# A Nanobody Against a CdiI Immunity Protein Domain-Containing Protein, One Replacement at a Time

Our target was a CdiI immunity protein domain-containing protein from Cytophagales.

Target sequence: MSLEEQHPSLFQFFAGYFPEADLDGLTDVEVVADFKKKNPQQVVQETQTALKKIPKEDSVLQEIANEANRYFETTEDAWQWVQMIRVELEK

Starting nanobody, numbered sequentially along the chain: EVQLVESGGGLVQPGGSLRLSCVGSGRSLSDFSVGWYRQAPGQEPEFLARIERDGSTRYADSVKGRFTISRDLAKSTVYLQMDYLKPEDTAVYYCNALSRRLGFSAWGQGTQVTVSS

Structure prediction before any mutation:
């Protein structure tokens, strides 16, 4: 199953906002801010809830990384990145 | 920005067919990855199908073989052909346009599909 099928809100978030953000001069923190600006509170909250449920498992973490066009050598690096994004989204 | 309008929903008997349309305005849908979702009352939205900018498609397992996504870029329109409809296909159907290059997604207002005898 694809990320979009398993976690639709996370697909929209990661695939919709991250893949070419550096070409627009945005850091990951700025991408999160842009997402919160462009979306209703309910969409932001759904994404927060979905992200809290992600297990520390390589398959789902690598799918998230792939949709965001990010590369992480290890499961731990991908996990730490996802947790940083979650913390930013919750601010 | 792009605005999306879905149409083609309605009441259909089990075993019937419908073709949904998603028309984009403001910008051509050629710049977007376009997908279809549905949501029944009291349930979370469910992904159905997506057509990428390069024309490649993917489907949720639940609808593979019954639903077909296609597009007519000259008309800025993406279609969902739904065959062998079942009562459990009853939902509001939404199209979604996603621009990985512009960092944004957009949703239509939805069109109701009701499958009932």
């Amino acid at each position: 199953m694809s990320l979009e099928e398993q976690h639709p809100s996370l697909f929209q978030f990661f695939a919709g906002y991250f893949p070419e953000a550096d070409l627009d001069g945005l850091t990951d923190v700025e991408v999160v801010a842009d997402f919160k600006k462009k979306n209703p509170q309910q969409v932001v909250q759904e994404t927060q809830t979905a992200l809290k449920k992600i297990p520390k498992e390589d398959s789902v973490l690598q799918e998230i990384a792939n949709e965001a066009n990010r590369y992480f050598e290890t499961t731990e690096d991908a996990w730490q990145w996802v947790q940083m994004i979650r913390v930013e989204l919750e601010k | 920005e792009v605005q999306l309008v879905e149409s083609g929903g309605g009441l259909v008997q089990p075993g019937g067919s419908l073709r949904l349309s998603c028309v984009g305005s403001g910008r051509s849908l050629s710049d977007f990855s376009v997908g279809w979702y549905r949501q029944a009352p009291g349930q979370e939205p469910e992904f159905l199908a997506r057509i990428e900018r390069d024309g490649s498609t993917r489907y949720a397992d639940s609808v593979k073989g019954r639903f077909t996504i296609s597009r007519d870029l000259a008309k800025s329109t993406v279609y969902l052909q739904m065959d062998y409809l079942k009562p459990e296909d009853t939902a509001v159907y939404y199209c979604n346009a996603l621009s990985r290059r512009l960092g944004f997604s957009a949703w239509g207002q939805g069109t109701q599909v009701t499958v009932s005898s």

Every structure and every binding outcome in this talk was computed; no affinity was measured, so the verdicts are predictions.

## L98N

The first step was L98N, in CDR3, the third of the nanobody's variable loops. In the starting design, which was our first baseline, Leu98 packed against Phe11, Ala15 and Gly16 on a helical part of the target. The replacement exchanged a greasy side chain for a polar one of similar size.

L98N appeared, in the prediction, to impair binding to the target severely. The model did not settle on a trustworthy arrangement for the complex, so we had no new contacts to read. A likely reason is that polar asparagine is a poor partner for a largely nonpolar patch. The baseline stayed as it was.

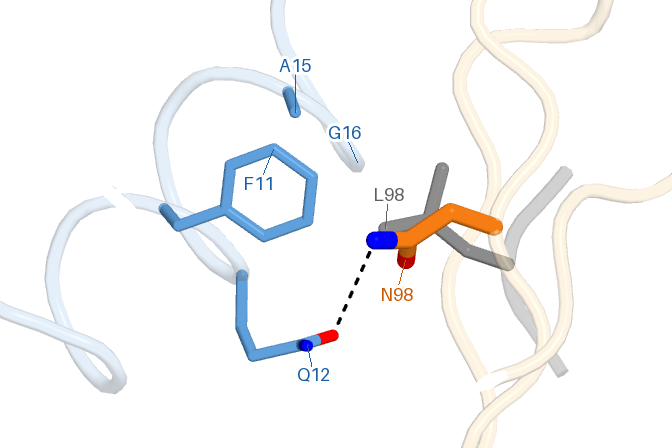
Close-up of L98N, with the old side chain in gray, the new one in orange, and target residues Phe11, Gln12, Ala15 and Gly16 in blue. Throughout, dashed lines are the polar contacts of just the one model drawn; the text follows the consensus of the predictions, so the two can differ.

## R58I

We moved to CDR2 for R58I. Arg58 of the binder formed a salt bridge with the target's Glu4, and isoleucine cannot do that.

Binding of the binder after R58I was predicted to be about on par with that of the baseline. Ile58 had no steady contact with the target. Elsewhere, Arg101 no longer packed on Glu20, while Asn96 gained packing on Gln12 and Phe104 gained packing on Lys38. Perhaps the loss was tolerable because the binder's Arg50 also formed a salt bridge with Glu4. The replacement was not carried forward.

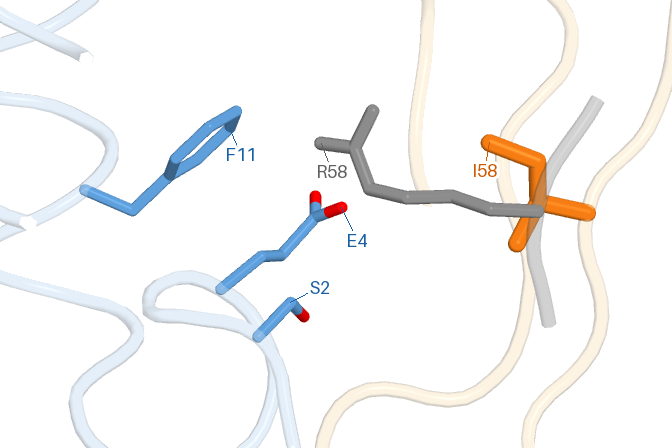
Close-up of R58I, with target residues Ser2, Glu4 and Phe11 drawn.

## L98A

The next step returned to Leu98 and its packing on Phe11, Ala15 and Gly16. L98A kept the side chain nonpolar but made it much smaller.

The predicted consequence of L98A was greatly weakened binding. Again the model gave no arrangement of the complex that we could trust. Alanine is not polar, so the inference here is about size: it probably offers too little surface to fill the place of leucine. The baseline kept Leu98.

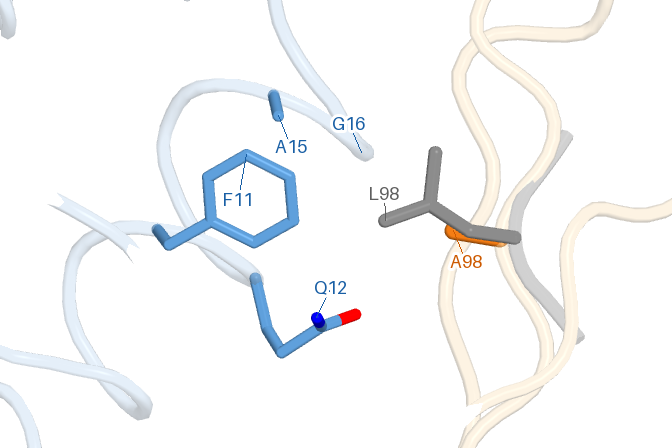
Close-up of L98A, with target residues Phe11, Gln12, Ala15 and Gly16 drawn.

## R101H

Farther along CDR3, Arg101 packed on the target's Glu20, in a loop, and formed a salt bridge with it. R101H put a smaller aromatic ring in its place.

Our calculations indicated that R101H favored complex formation with the target. His101 still packed on Glu20 and made a hydrogen bond to it instead of the salt bridge. Asn96 now packed on Gln12, and Phe104 on Lys38. Those two gains had also appeared with R58I, which brought no predicted improvement, so the contacts do not really explain this result. R101H became part of the new baseline.

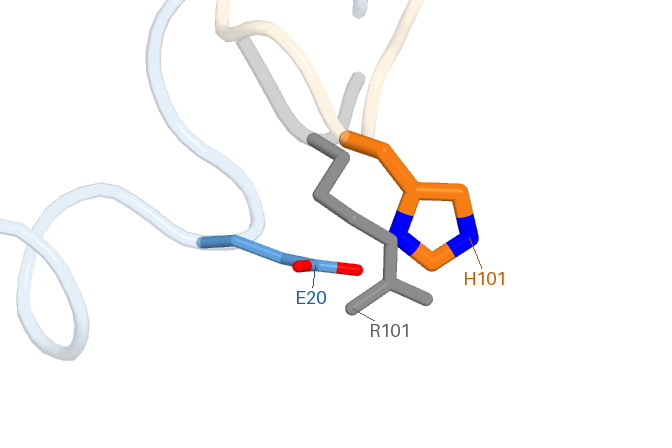
Close-up of R101H, with target residue Glu20 drawn.

## N96W

Asn96 sits near the start of CDR3. In the baseline it packed on the target's Gln12 and made a hydrogen bond to it. N96W replaced this small polar residue with the largest aromatic one.

N96W appeared, in the prediction, to impair binding to the target. Trp96 packed on Phe11, Gln12 and Gly16, a broader contact than before, but the hydrogen bond to Gln12 was gone. So was a second hydrogen bond to Gln12, from the binder's Tyr37. The extra packing probably did not repay the lost polar contacts. Asn96 stayed in the baseline.

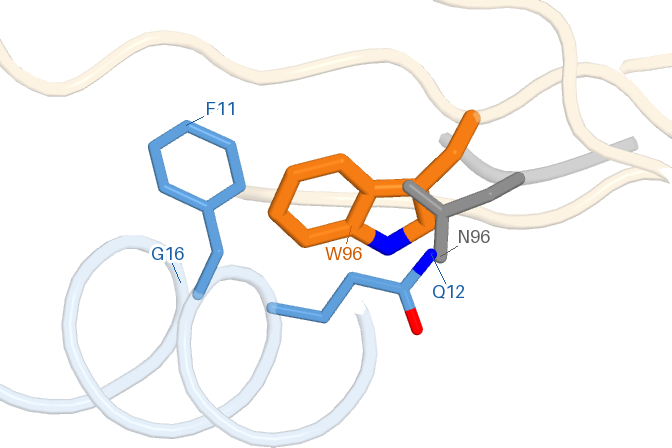
Close-up of N96W, with target residues Phe11, Gln12 and Gly16 drawn.

## G103R

Gly103, also in CDR3, lay close to the target's Gly16, Tyr17 and Asp34 but made little contact with them. G103R placed a long, positively charged side chain there.

Binding of the binder after G103R was predicted to be better than that of the baseline. Arg103 formed salt bridges with Asp24 and Asp34 and packed on Tyr17 and Leu26. Its backbone made a hydrogen bond to Lys38, although its positive charge also sat near that lysine. Some contacts elsewhere were lost, including a salt bridge between Arg100 and Glu67. The likely gain was a positive charge set between two acidic residues. G103R joined the baseline.

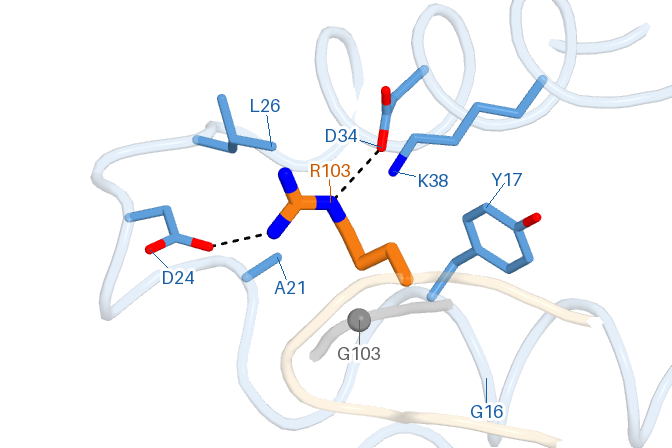
Close-up of G103R, with target residues Gly16, Tyr17, Ala21, Asp24, Leu26, Asp34 and Lys38 drawn.

## L102I and R103E

This step made two neighboring replacements, L102I and R103E. Leu102 made a backbone hydrogen bond to Lys38. Arg103 had the salt bridges to Asp24 and Asp34 that we have just seen.

The predicted consequence of L102I with R103E was greatly weakened binding. The whole binder shifted on the target. Glu103 packed only on Lys38, and Ile102 came near Tyr17 with little real contact. Reversing the charge beside two aspartates is a likely cause, though this step alone cannot separate the two replacements. Neither was kept.

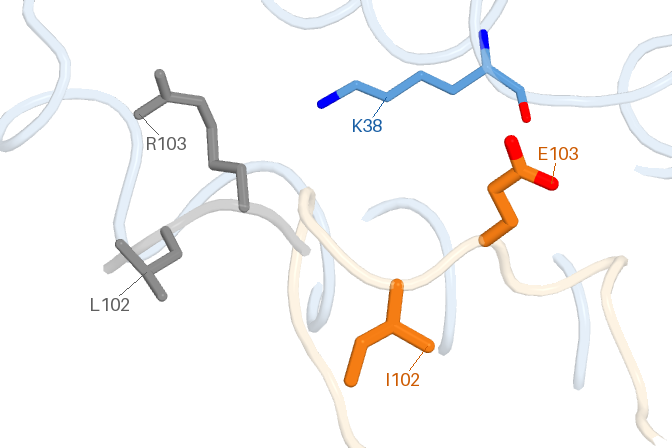
Close-up of L102I and R103E, with the old binder laid onto the new pose and target residue Lys38 drawn.

## L98H

Back at Leu98, the baseline now showed packing on Phe11 and Gly16. L98H brought in a ring that is more polar than leucine.

Our calculations indicated that L98H strongly disfavored complex formation with the target. His98 still packed on Phe11 but no longer on Gly16. Other contacts went too, among them the backbone hydrogen bond from Leu102 to Lys38. Histidine is not small, so its polarity is the likelier problem on this patch. The baseline was unchanged.

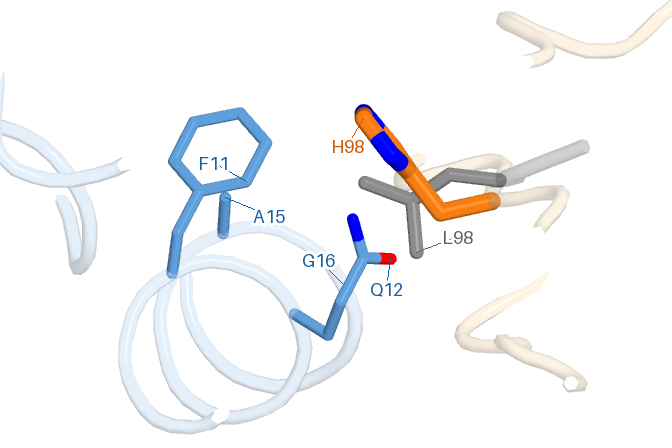
Close-up of L98H, with target residues Phe11, Gln12, Ala15 and Gly16 drawn.

## S99Y and R103V

Two CDR3 replacements came together here, S99Y and R103V. Ser99 lay near the target's Gly16 with only slight contact, while Arg103 held its two salt bridges.

S99Y with R103V appeared, in the prediction, to impair binding to the target severely. Tyr99 made no more of Gly16 than serine had. Val103 packed on Lys38, but the salt bridges to Asp24 and Asp34 were gone, as was the packing on Tyr17 and Leu26. Loss of the positive charge probably mattered, but a share of the harm could belong to Tyr99. The baseline kept both original residues.

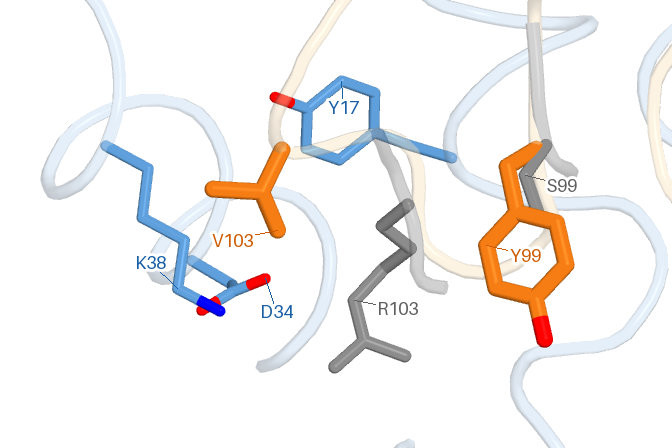
Close-up of S99Y and R103V, with the old binder laid onto the new pose and target residues Tyr17, Asp34 and Lys38 drawn.

## S99L

Position 99 was then changed alone, with S99L. The old residue, Ser99, had only that slight contact with Gly16, and leucine is larger and nonpolar.

Binding of the binder after S99L was predicted to be worse than that of the baseline. Leu99 remained just as marginal beside Gly16, and no other contact changed. The contacts therefore do not explain the loss. Ser99 stayed.

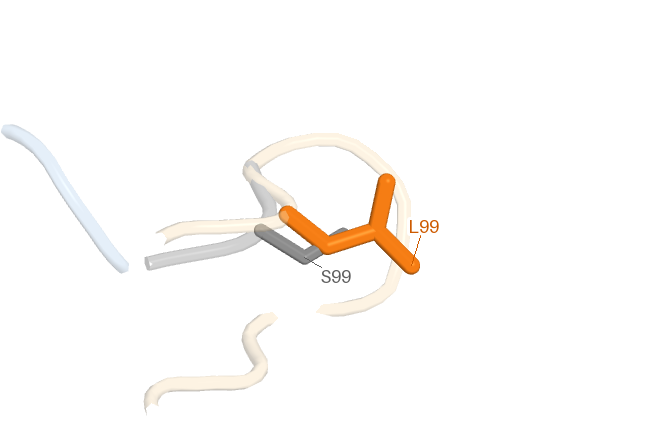
Close-up of S99L, with no target residue close enough to be drawn.

## F104Y

Next to Arg103 sits Phe104, which grazed the target's Tyr17 and little else. F104Y kept the aromatic ring and added a hydroxyl group.

The predicted consequence of F104Y was strengthened binding. Yet Tyr104 touched Tyr17 as lightly as phenylalanine had, and no new contact appeared anywhere. We have an outcome here without a visible cause in the interface. F104Y entered the baseline.

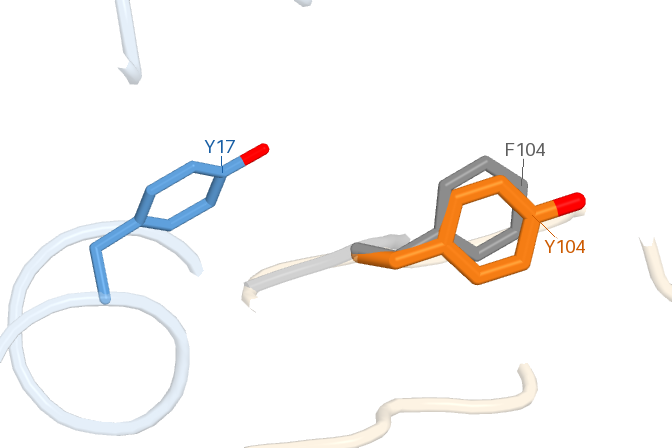
Close-up of F104Y, with target residue Tyr17 drawn.

## H101V and R103T

The next pair was H101V and R103T. His101 was now close to Glu20 and Asp24 with little firm contact, and Arg103 still bridged Asp24 and Asp34.

Our calculations indicated that H101V with R103T strongly disfavored complex formation with the target. Thr103 packed on Tyr17 and Ala21 and made a hydrogen bond to Asp24, while Val101 gained nothing. A salt bridge between Arg100 and Glu67 returned, but it did not rescue the prediction. Threonine carries no charge to offer the two aspartates, which probably hurt, though the pair cannot be split. Both replacements were dropped.

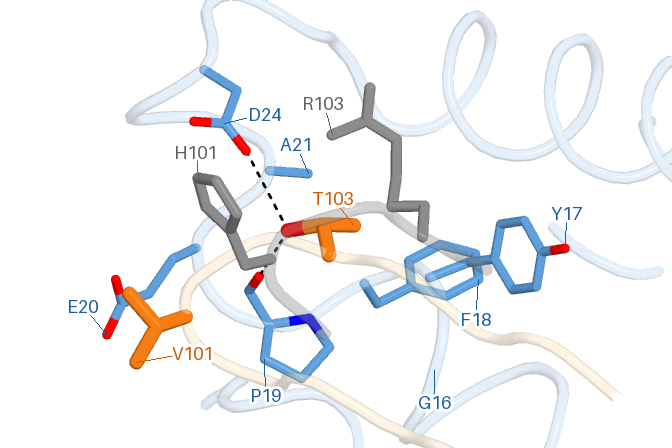
Close-up of H101V and R103T, with target residues Gly16, Tyr17, Phe18, Pro19, Glu20, Ala21 and Asp24 drawn.

## R103G

R103G altered position 103 by itself. It removed the side chain that bridged Asp24 and Asp34 and packed on Tyr17 and Leu26, restoring the glycine of the starting design.

R103G appeared, in the prediction, to impair binding to the target severely. Gly103 sat near Gly16, Tyr17, Asp34 and Lys38 without firm contact. Tyr37 regained a hydrogen bond to Gln12, and Arg100 its salt bridge to Glu67, but to no overall benefit. With only this residue changed, the loss can be assigned to Arg103, most likely to its charge and reach. Arg103 stayed.

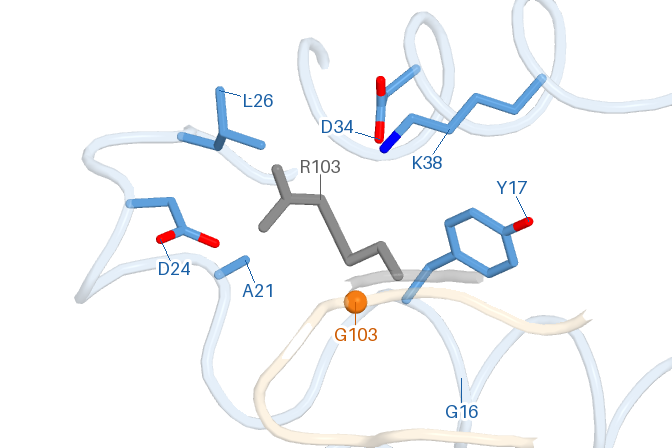
Close-up of R103G, with target residues Gly16, Tyr17, Ala21, Asp24, Leu26, Asp34 and Lys38 drawn.

## H101R and S105V

This step joined H101R to S105V. His101 lay loosely near Glu20 and Asp24, and Ser105, toward the end of CDR3, lay loosely near Gln12.

Binding of the binder after H101R with S105V was predicted to be better than that of the baseline. Arg101 packed on Glu20 and Leu23 and formed a salt bridge with Asp24, whereas in the starting design its salt bridge had been with Glu20. Val105 packed on Tyr17. Both changes suit their new neighbors, one by charge and the other by its nonpolar surface, but we cannot say which earned the gain. The pair was carried forward.

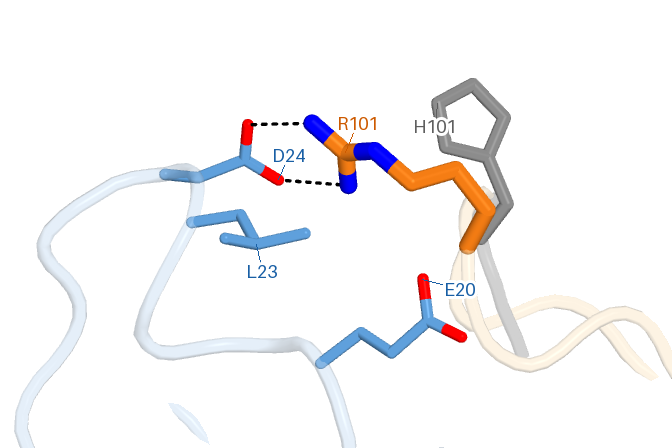
Close-up of H101R, with target residues Glu20, Leu23 and Asp24 drawn.

## R58K and L98G

R58K and L98G came next, one in CDR2 and one in CDR3. Arg58 had its salt bridge with Glu4 and also packed on Phe11. Leu98 packed on Phe11, Gln12, Ala15 and Gly16.

The predicted consequence of R58K with L98G was greatly weakened binding. Lys58 kept the salt bridge but lost the packing on Phe11, and Gly98 had no steady contact with the target. The binder's Glu44 gained a salt bridge with the target's Lys53, without rescue. The missing leucine side chain is the likelier cause, given the earlier steps at position 98, but the two changes were not separated. Neither was kept.

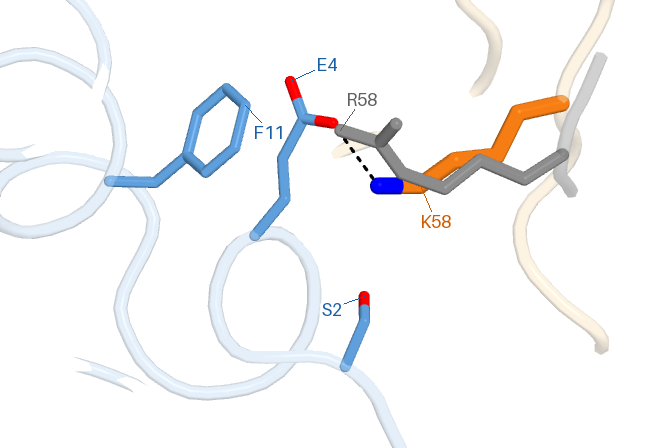
Close-up of R58K, with target residues Ser2, Glu4 and Phe11 drawn.

## Y59H

Tyr59, beside Arg58 in CDR2, had only slight contact with the target's Glu5. Y59H exchanged one aromatic ring for a smaller one.

Our calculations indicated that Y59H was roughly neutral toward complex formation with the target. His59 had no steady contact, and nothing else in the interface changed. Probably there was little to lose at this edge. The baseline kept Tyr59.

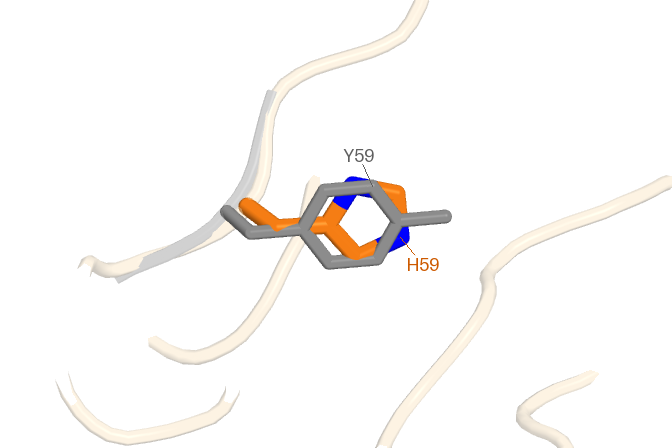
Close-up of Y59H, with no target residue close enough to be drawn.

## R50F

Arg50, in CDR2, packed on Glu4 and Phe11 and formed a salt bridge with Glu4. R50F replaced its charge with an aromatic ring.

R50F appeared, in the prediction, to impair binding to the target. Phe50 still packed on Phe11, but the salt bridge was gone. Tyr37 also lost its hydrogen bond to Glu4 and its packing there. Phenylalanine suits Phe11 well enough, yet it cannot answer the negative charge of Glu4, which is probably why it fell short. Arg50 stayed.

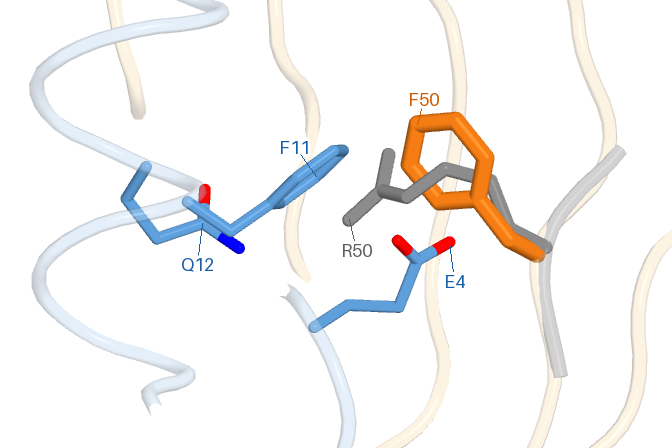
Close-up of R50F, with target residues Glu4, Phe11 and Gln12 drawn.

## S99G

The next step was S99G. Ser99 still had its slight contact with Gly16, and glycine removed the side chain altogether.

Binding of the binder after S99G was predicted to be worse than that of the baseline. Gly99 was as marginal as serine, but neighbors suffered: Leu98 no longer packed on Gly16, nor Arg100 on Pro19 and Glu20. Glycine is more flexible than serine, so the loop may have held its neighbors less firmly. Ser99 remained in the baseline.

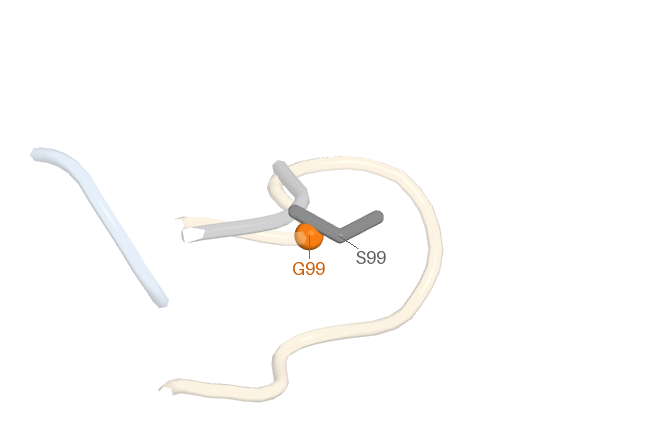
Close-up of S99G, with no target residue close enough to be drawn.

## The Design We Ended With

The overall best was therefore the baseline set by H101R with S105V. Relative to the start it carries G103R, F104Y and S105V, with position 101 back to its original arginine. It was predicted to bind far better than the starting design.

Final nanobody sequence: EVQLVESGGGLVQPGGSLRLSCVGSGRSLSDFSVGWYRQAPGQEPEFLARIERDGSTRYADSVKGRFTISRDLAKSTVYLQMDYLKPEDTAVYYCNALSRRLRYVAWGQGTQVTVSS

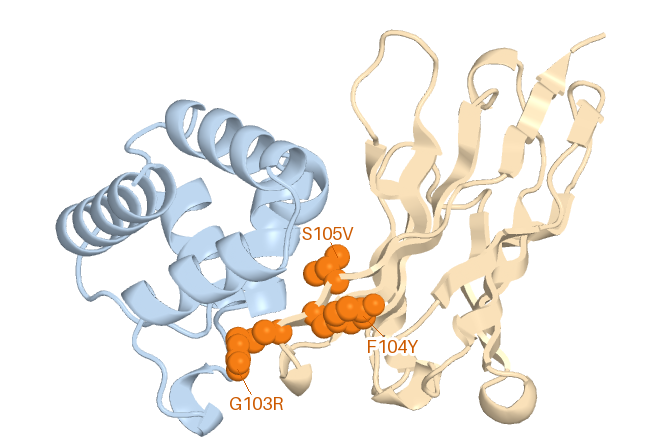
The whole final complex, with the target in pale blue, the binder in pale orange, and the side chains that differ from the start as orange spheres.

## What This Target Wants from a Binder

The predictions favor a greasy, leucine-sized side chain at position 98, set against Phe11, Ala15 and Gly16 of the target. Asparagine, alanine and histidine each cost a great deal there, and glycine did so in company with R58K.

They equally favor arginine at position 103, where it reaches Asp24 and Asp34. Glycine alone was far worse. Glutamate, valine and threonine also went with large losses, though always beside a second replacement.

At the Glu4 end, a positive charge at position 50 is favored over an aromatic ring. Position 58 looked more forgiving, since isoleucine was about neutral in the early design. Asn96 is best left small and polar beside Gln12, and Ser99 is best left alone, since both leucine and glycine were worse.

Some lessons keep their doubt. Tyrosine at 104 was favored over phenylalanine for no visible reason. Histidine at 101 helped early, while arginine there helped later only together with Val105, so the best choice at 101 may depend on its surroundings.

The things to avoid, then, are polar or undersized residues at 98, loss of the positive charge at 103, and bulk at 96 bought at the price of its hydrogen bond. Tyr37, Phe47, Arg100 and Trp107 also touch the target in the final model, but they were never varied, so their importance remains an open question.